Refining a minibinder against a CARD domain-containing protein

Our target is a CARD domain-containing protein from the jawed vertebrates, Gnathostomata, and the sequence shown may be just one domain of it. The site combines a helical surface with a strand near the C terminus and its flanking loops.

Here is the target: MESDSGQIPEEEEDSEQDQLWERIESKRHVLTKSINPIKLTDYLRQCKVIDEEDEDEVLRSHLLTTRRARASRLLDILRSRGNRGYEAFLESLELYYAELYKLITGKEPTRCCSLLVGK

And here is the 90-residue starting binder: SLYILIVFRALKGMSEEERDRMRHELLMRAIRVIREEYPEEMERDIREIERVLREGPSDENIERVVRLMREMARKYRGRLEIDIDFIYPQ

Co-folded model of the target and the binder:
Amino acid sequence: MESDSGQIPEEEEDSEQDQLWERIESKRHVLTKSINPIKLTDYLRQCKVIDEEDEDEVLRSHLLTTRRARASRLLDILRSRGNRGYEAFLESLELYYAELYKLITGKEPTRCCSLLVGK
Amino acid sequence: SLYILIVFRALKGMSEEERDRMRHELLMRAIRVIREEYPEEMERDIREIERVLREGPSDENIERVVRLMREMARKYRGRLEIDIDFIYPQ
């Protein structure tokens, strides 16, 4: 008789990041109004949280006719990438949009240097 | 090919000397990455950049290195791409 169902616990966590994603969504209007996605996509590509198809969609899809629509789609993609997408997004804000970083986290930016290498 | 993205953002209250020192160190890290990937191929260009970096972390020398790196990226288009963002927010 087999006694083990073979299922493992889901790795879903209630965490500080769930609260911060809720904060991001509550600030979505400000974020989409303020962000130009082209400033962030190179960084996010090198963090490996978006791929070439994601970048092409955000920057070049004819269905995304405004900067705000492109920013909104970028946020949706990053949200779907879970914790890694969230962390890379905050890193990119810390570097490129310091006031938005402060708005979301309540903290002053401390990261001042990044060197990203791709092949 | 090799792609390098160099980002520096000045922190609020950071002195000019601190900015120069940090940008200098960041550029030193970048040239080391290029040397590791192309240890012989770009030797003359790498040595020139290293020479300027050894003169010290002045804003003038940083400006010279940025120009040299952009020239190198143009010279080796297809093998090397370098983006440099120095950001000075309010």

All that follows, structures and binding outcomes alike, is predicted in silico rather than measured.

The binder's first strand pairs with the target's strand, C113 to G118, and reaches the target's helical residues Y43, Q46, E94 and L95. The binder's first helix also lies against the target's strand, while its second strand approaches the target's D42 and Y96. Each trial makes substitutions in the parent sequence, meaning the best design so far.

Trial 1. Our model suggests that L2Y/L5M enhances recognition of the target. Both positions lie in the binder's first strand. L2 only grazes the target, whereas Y2 rests against its G118 and K119. M5 keeps leucine's contacts with the target's Y43 and L116 and adds D42 and Q46, perhaps because it is longer and more flexible. The binder's I4 also gains the target's V117, and V7 gains Y43. We cannot divide the credit, and both substitutions enter the parent sequence.

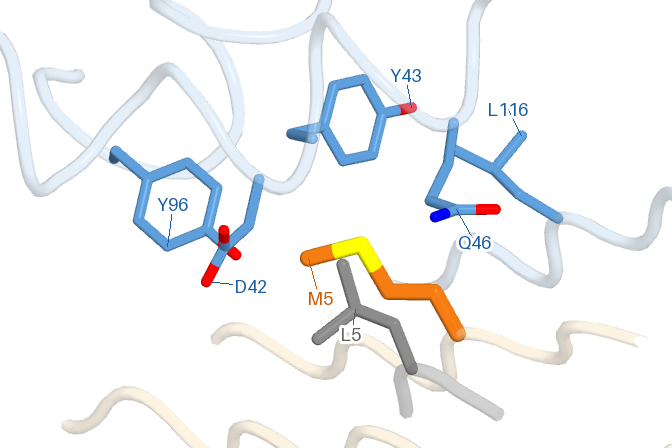
L5M beside the target's D42, Y43, Q46 and L116, with the old side chain gray, the new one orange and target residues blue. Here and below, any dashes link polar atoms that lie close in one sampled model; a bond that most other predictions lack is treated as absent in the text.

Trial 2. The binder with L11Y/L26F is a weaker predicted hit than the parent sequence. L11, in a loop, lies against the target's T110 and C112, but tyrosine finds no stable contact. In the first helix, F26 keeps the target's C113 and adds L115. The lost loop contact may matter, though this pair cannot tell us. We keep neither.

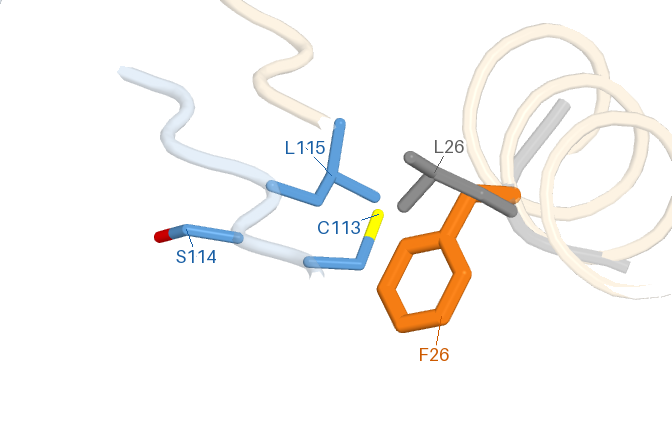
L26F with the target's C113, S114 and L115.

Trial 3. Against the parent sequence, V7P/E37R is predicted to make a far poorer binder. The model cannot place it reliably. V7 touches the target's Y43 and L95 and forms a backbone hydrogen bond with S114, while the binder's helical E37 forms a salt bridge with the target's K119. Proline lacks the amide hydrogen used in strand pairing, and arginine would face a like charge, so either could be responsible.

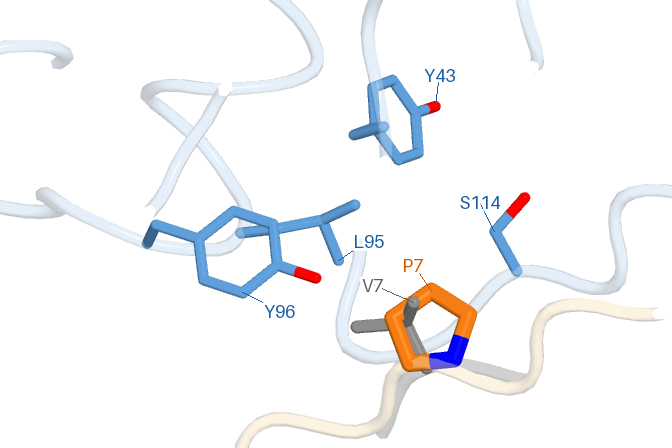
V7P with the target's Y43, L95, Y96 and S114.

Trial 4. The model suggests that S1E has little effect on recognition. Serine and glutamate alike only brush the target's G118 and K119, and the new charge makes no salt bridge, probably because this terminus is exposed. The parent sequence stands.

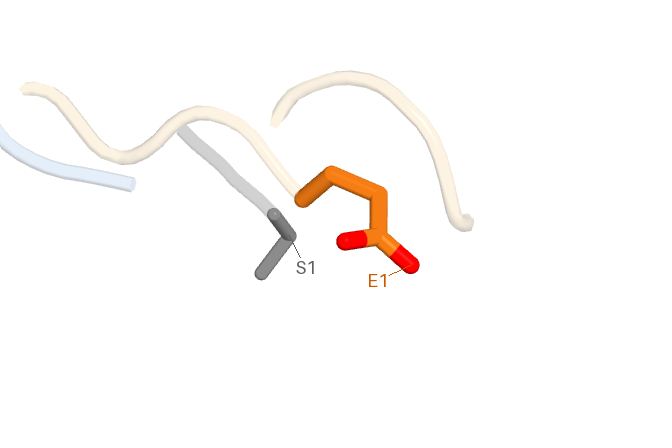
S1E, with no target residue near enough to be drawn.

Trial 5. With L11I, the predicted hit is comparable to the parent sequence. Isoleucine holds on to the target's C112 but lets go of T110, which suggests that the T110 contact is dispensable. With nothing gained, leucine stays.

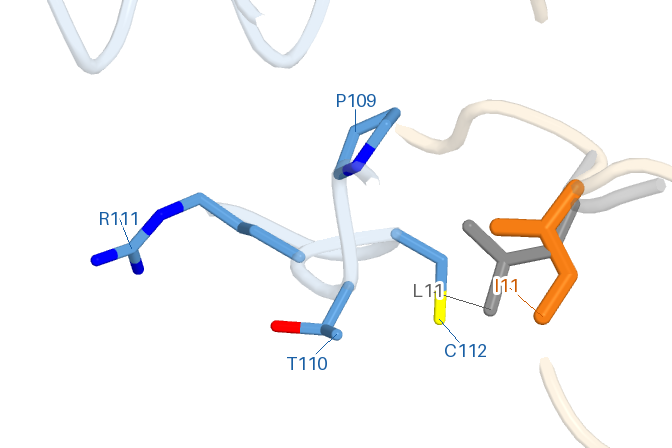
L11I beside the target's P109 to C112.

Trial 6. Y2M/A30D is expected to leave a much poorer binder than the parent sequence. No dependable complex emerges. Y2M removes the ring lying on the target's G118 and K119. A30D puts a charge in the first helix, where alanine just reaches the target's greasy L115. Burying that charge could be costly, but the two effects are not separated.

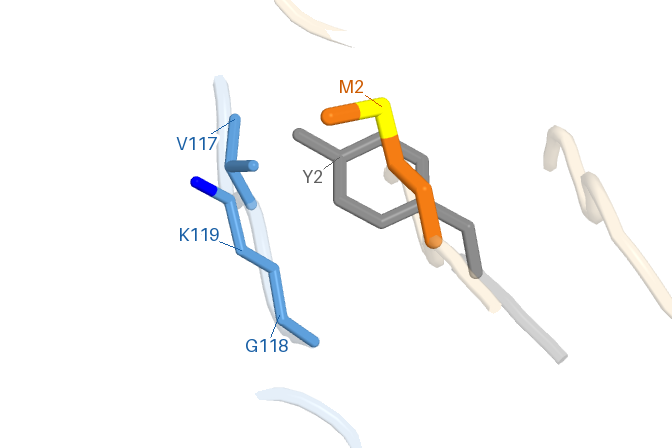
Y2M with the target's V117, G118 and K119.

Trial 7. Our model suggests that D85L severely hinders recognition. D85, in the binder's second strand, hydrogen bonds to the target's Y96. Leucine is similar in size but cannot make that bond, and the model no longer settles on a binding arrangement. We infer that this spot wants a polar partner for the tyrosine.

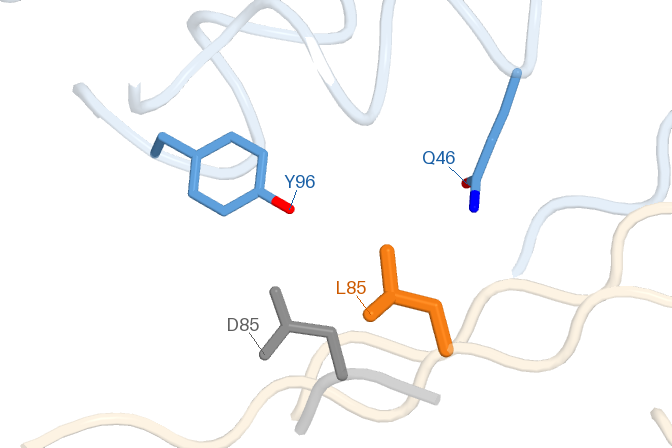
D85L with the target's Q46 and Y96.

Trial 8. The binder carrying V7Q is a far weaker predicted hit than the parent sequence. Its placement is too uncertain to give new contacts. Valine suits a strand and fits against the target's Y43 and L95, and glutamine is probably too long and polar for that space.

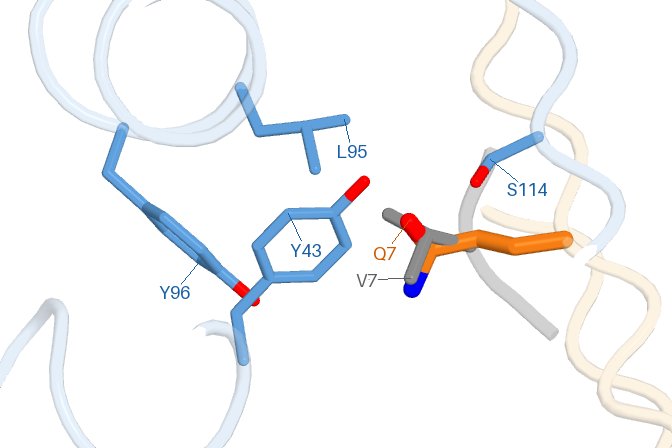
V7Q with the target's Y43, L95, Y96 and S114.

Trial 9. Against the parent sequence, L26F alone is predicted to give a poorer binder. Again the ring adds the target's L115 to the existing C113 contact, so the contacts do not explain the decline; crowding is one possibility. L26F could therefore account for trial 2, leaving the cost of L11Y unknown.

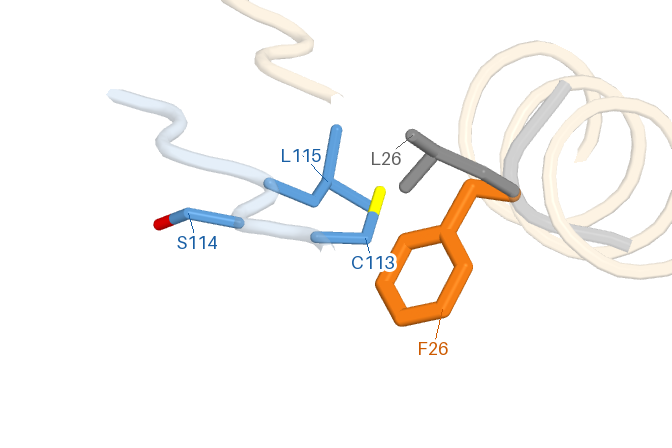
L26F next to the target's C113 to L115.

Trial 10. Our model suggests that M5D greatly impairs recognition. Methionine spans the target's D42, Y43, Q46 and L116, whereas the aspartate variant has no trustworthy fit. A short, charged side chain would probably cover Y43 and L116 badly, and might also repel D42.

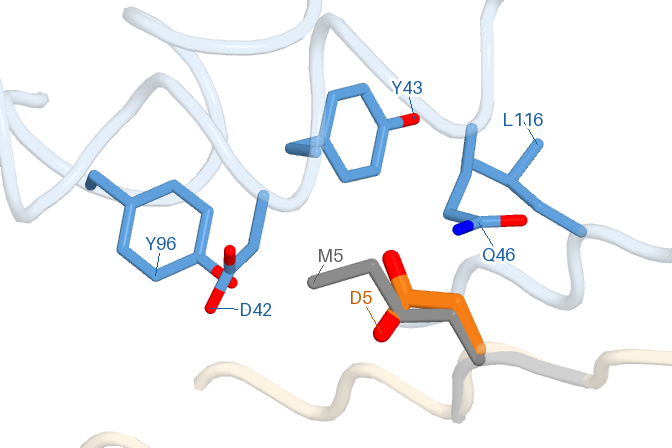
M5D, laid onto the parent's pose, with the target's D42, Y43, Q46 and L116.

Trial 11. With M5K, the predicted hit is much weaker than the parent sequence. Lysine keeps the backbone bond and side-chain contact with the target's L116 but loses D42, Y43 and Q46, while the binder's Y2 picks up V117. No salt bridge forms with D42. Since both charges fare badly, position 5 appears to need a nonpolar side chain.

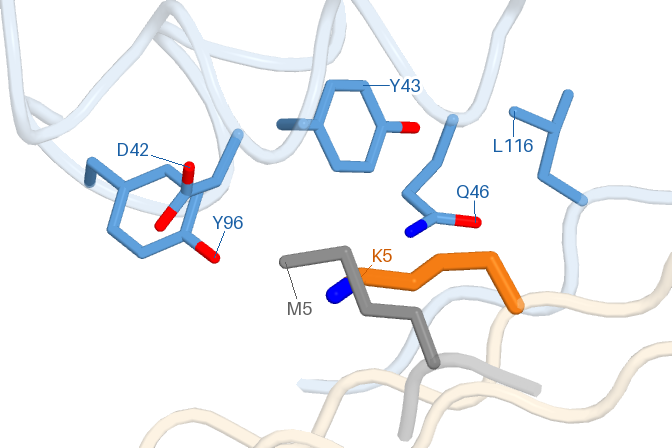
M5K with the target's D42, Y43, Q46 and L116.

Trial 12. R9E is predicted to leave a far poorer binder than the parent sequence. R9, in the first strand, hydrogen bonds to the backbone of the target's E94 and L95, lies along L95 and P109, and pairs backbones with C112. With glutamate, the model finds no convincing complex. Backbone carbonyls need hydrogen bond donors, which a carboxylate presumably cannot supply.

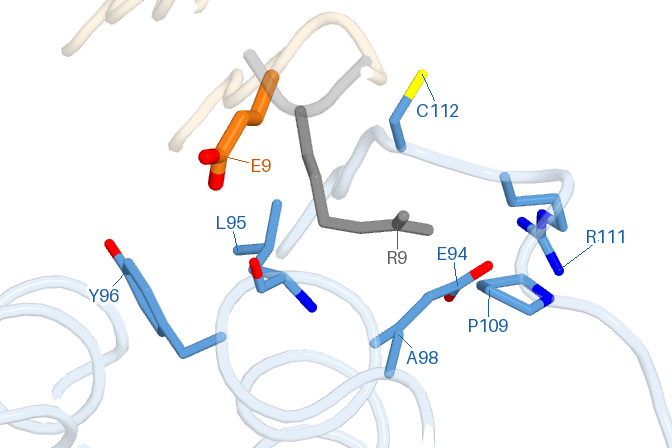
R9E with the target's E94, L95, P109 and C112.

Trial 13. Our model suggests that S1D/R9N hinders recognition. D1 stays peripheral, like serine. N9 preserves the bonds to the target's E94, L95 and C112 but no longer reaches P109, and the binder's V7 loses Y43. Because an acid at position 1 was tolerated earlier, we suspect the shorter asparagine, without having isolated it. The parent sequence is unchanged.

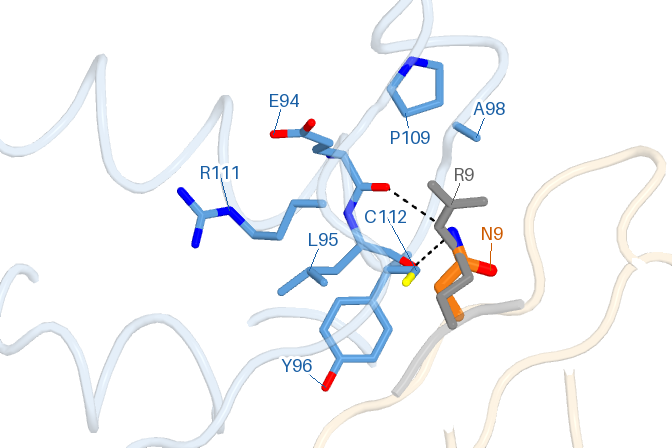
R9N with the target's E94, L95, P109 and C112.

Trial 14. The binder with Y3K is a stronger predicted hit than the parent sequence. Like tyrosine, this first-strand lysine touches the target's Q46 and pairs backbones with G118, but it adds a backbone-mediated hydrogen bond with Q46. A flexible polar residue may suit this polar edge better than a ring. Y3K joins the parent sequence.

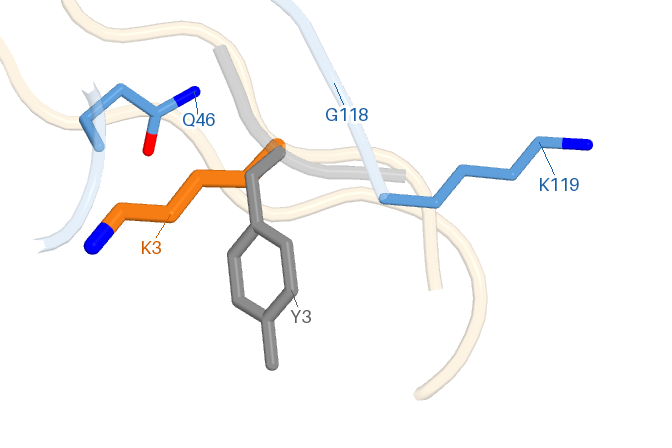
Y3K with the target's Q46, G118 and K119.

Trial 15. F8M/M22L is predicted to make a much poorer binder than the parent sequence. F8, in the first strand, covers the target's C112 and C113, which methionine hardly reaches. In the first helix, position 22 shifts from C113 to C112 on becoming leucine. Thinner nonpolar cover over the cysteines is a plausible cause, but we cannot assign it to one substitution.

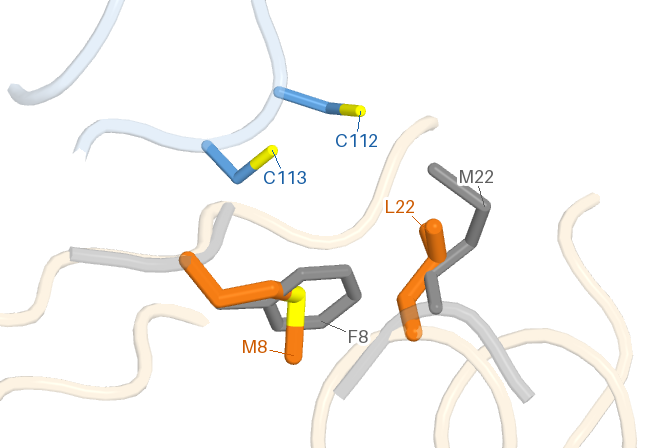
F8M/M22L with the target's C112 and C113.

Trial 16. Our model suggests that D83N improves recognition. D83, in the second strand, sits near the target's D42, acid against acid. Asparagine keeps the shape without the charge and only skims D42, so relief of repulsion is the likely benefit. Elsewhere, the binder's D85 settles against the target's Y96, and its K12 moves away from the target's K102. The binder's K3 loses its packing against Q46 and nears the target's like-charged R45. We carry D83N forward.

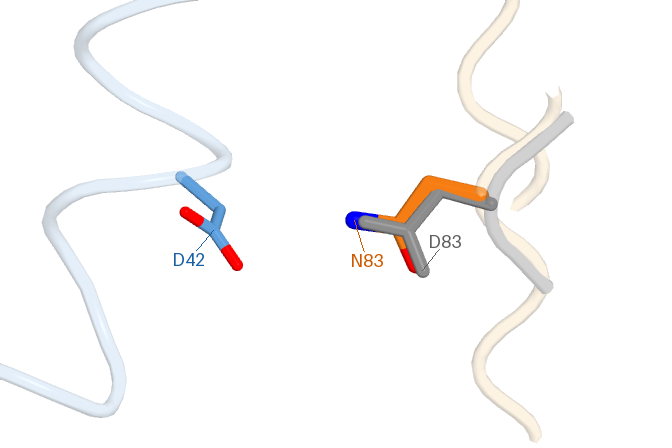
D83N beside the target's D42.

Trial 17. With V7M/D85K, the predicted hit is far weaker than the parent sequence. The model offers no reliable arrangement. Methionine may overfill valine's space by the target's Y43 and L95, and lysine replaces the carboxylate that bonds to Y96 with a long positive side chain. Either might suffice.

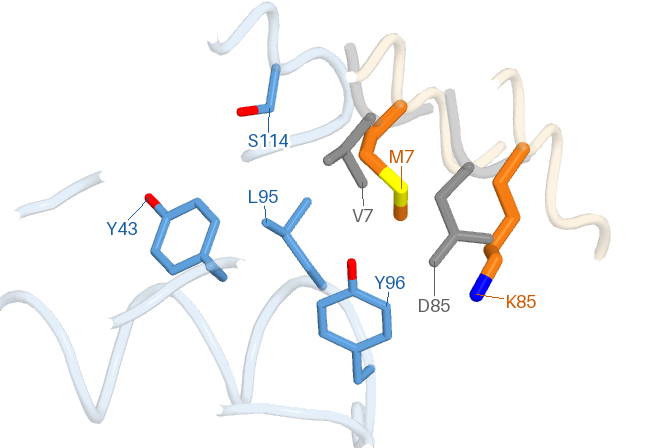
V7M/D85K with the target's Y43, L95, Y96 and S114.

Trial 18. Against the parent sequence, S1L/V7T is expected to give a much poorer binder. L1 remains marginal. T7 keeps the target's L95 and the S114 backbone bond, but trades Y43 for contact and a hydrogen bond with Y96, which the binder's D85 no longer packs against. Gains between the binder's Y2 and E37 and the target's K119, and between V33 and the target's L115, do not compensate. A hydroxyl in valine's nonpolar niche is the likelier cause, though it is not tested alone.

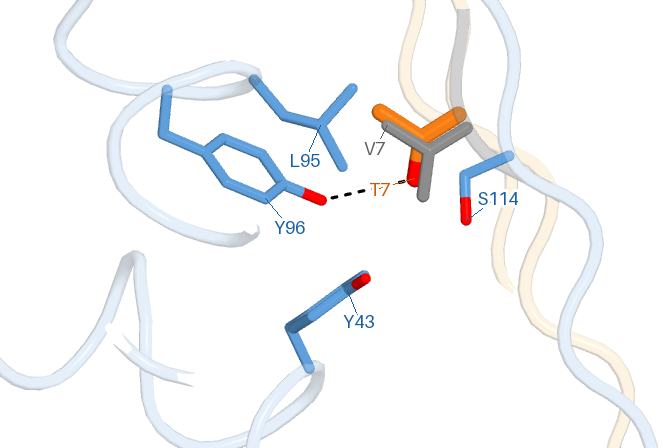
V7T with the target's Y43, L95, Y96 and S114.

The best design overall comes from trial 16 and carries L2Y/Y3K/L5M/D83N. It is predicted to bind far better than the starting design, with a confidently modelled interface.

Its sequence is: SYKIMIVFRALKGMSEEERDRMRHELLMRAIRVIREEYPEEMERDIREIERVLREGPSDENIERVVRLMREMARKYRGRLEINIDFIYPQ

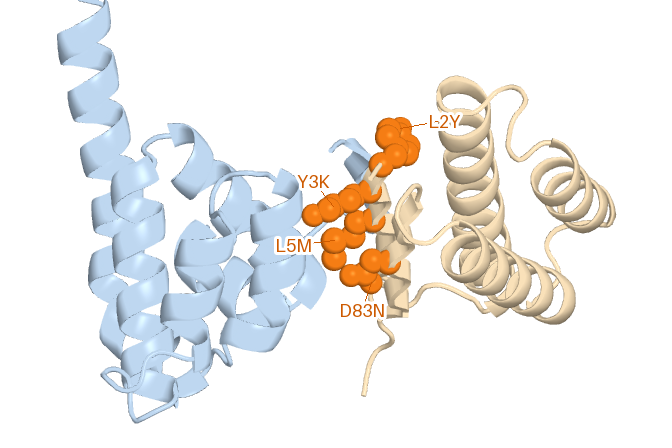
The final complex, with the target pale blue, the binder pale orange and the side chains that differ from the start as orange spheres.

So what does this target want? The predictions favor a binder strand whose positions 3, 5, 7 and 9 pair with the backbone of the target's G118, L116, S114 and C112. They favor nonpolar methionine at 5 and compact valine at 7, against the target's Y43, and a long hydrogen bond donor, arginine, at 9. On the second strand, they favor aspartate at 85 for the target's Y96 and neutral asparagine at 83 beside D42. Lysine is preferred to tyrosine at 3, and, on evidence from paired substitutions only, tyrosine at 2 and phenylalanine at 8 are worth keeping. Positions 1 and 11 allow some latitude. The predictions argue against charge at 5, an acid at 9 or 83, leucine at 85, phenylalanine at 26, and longer or more polar side chains at 7.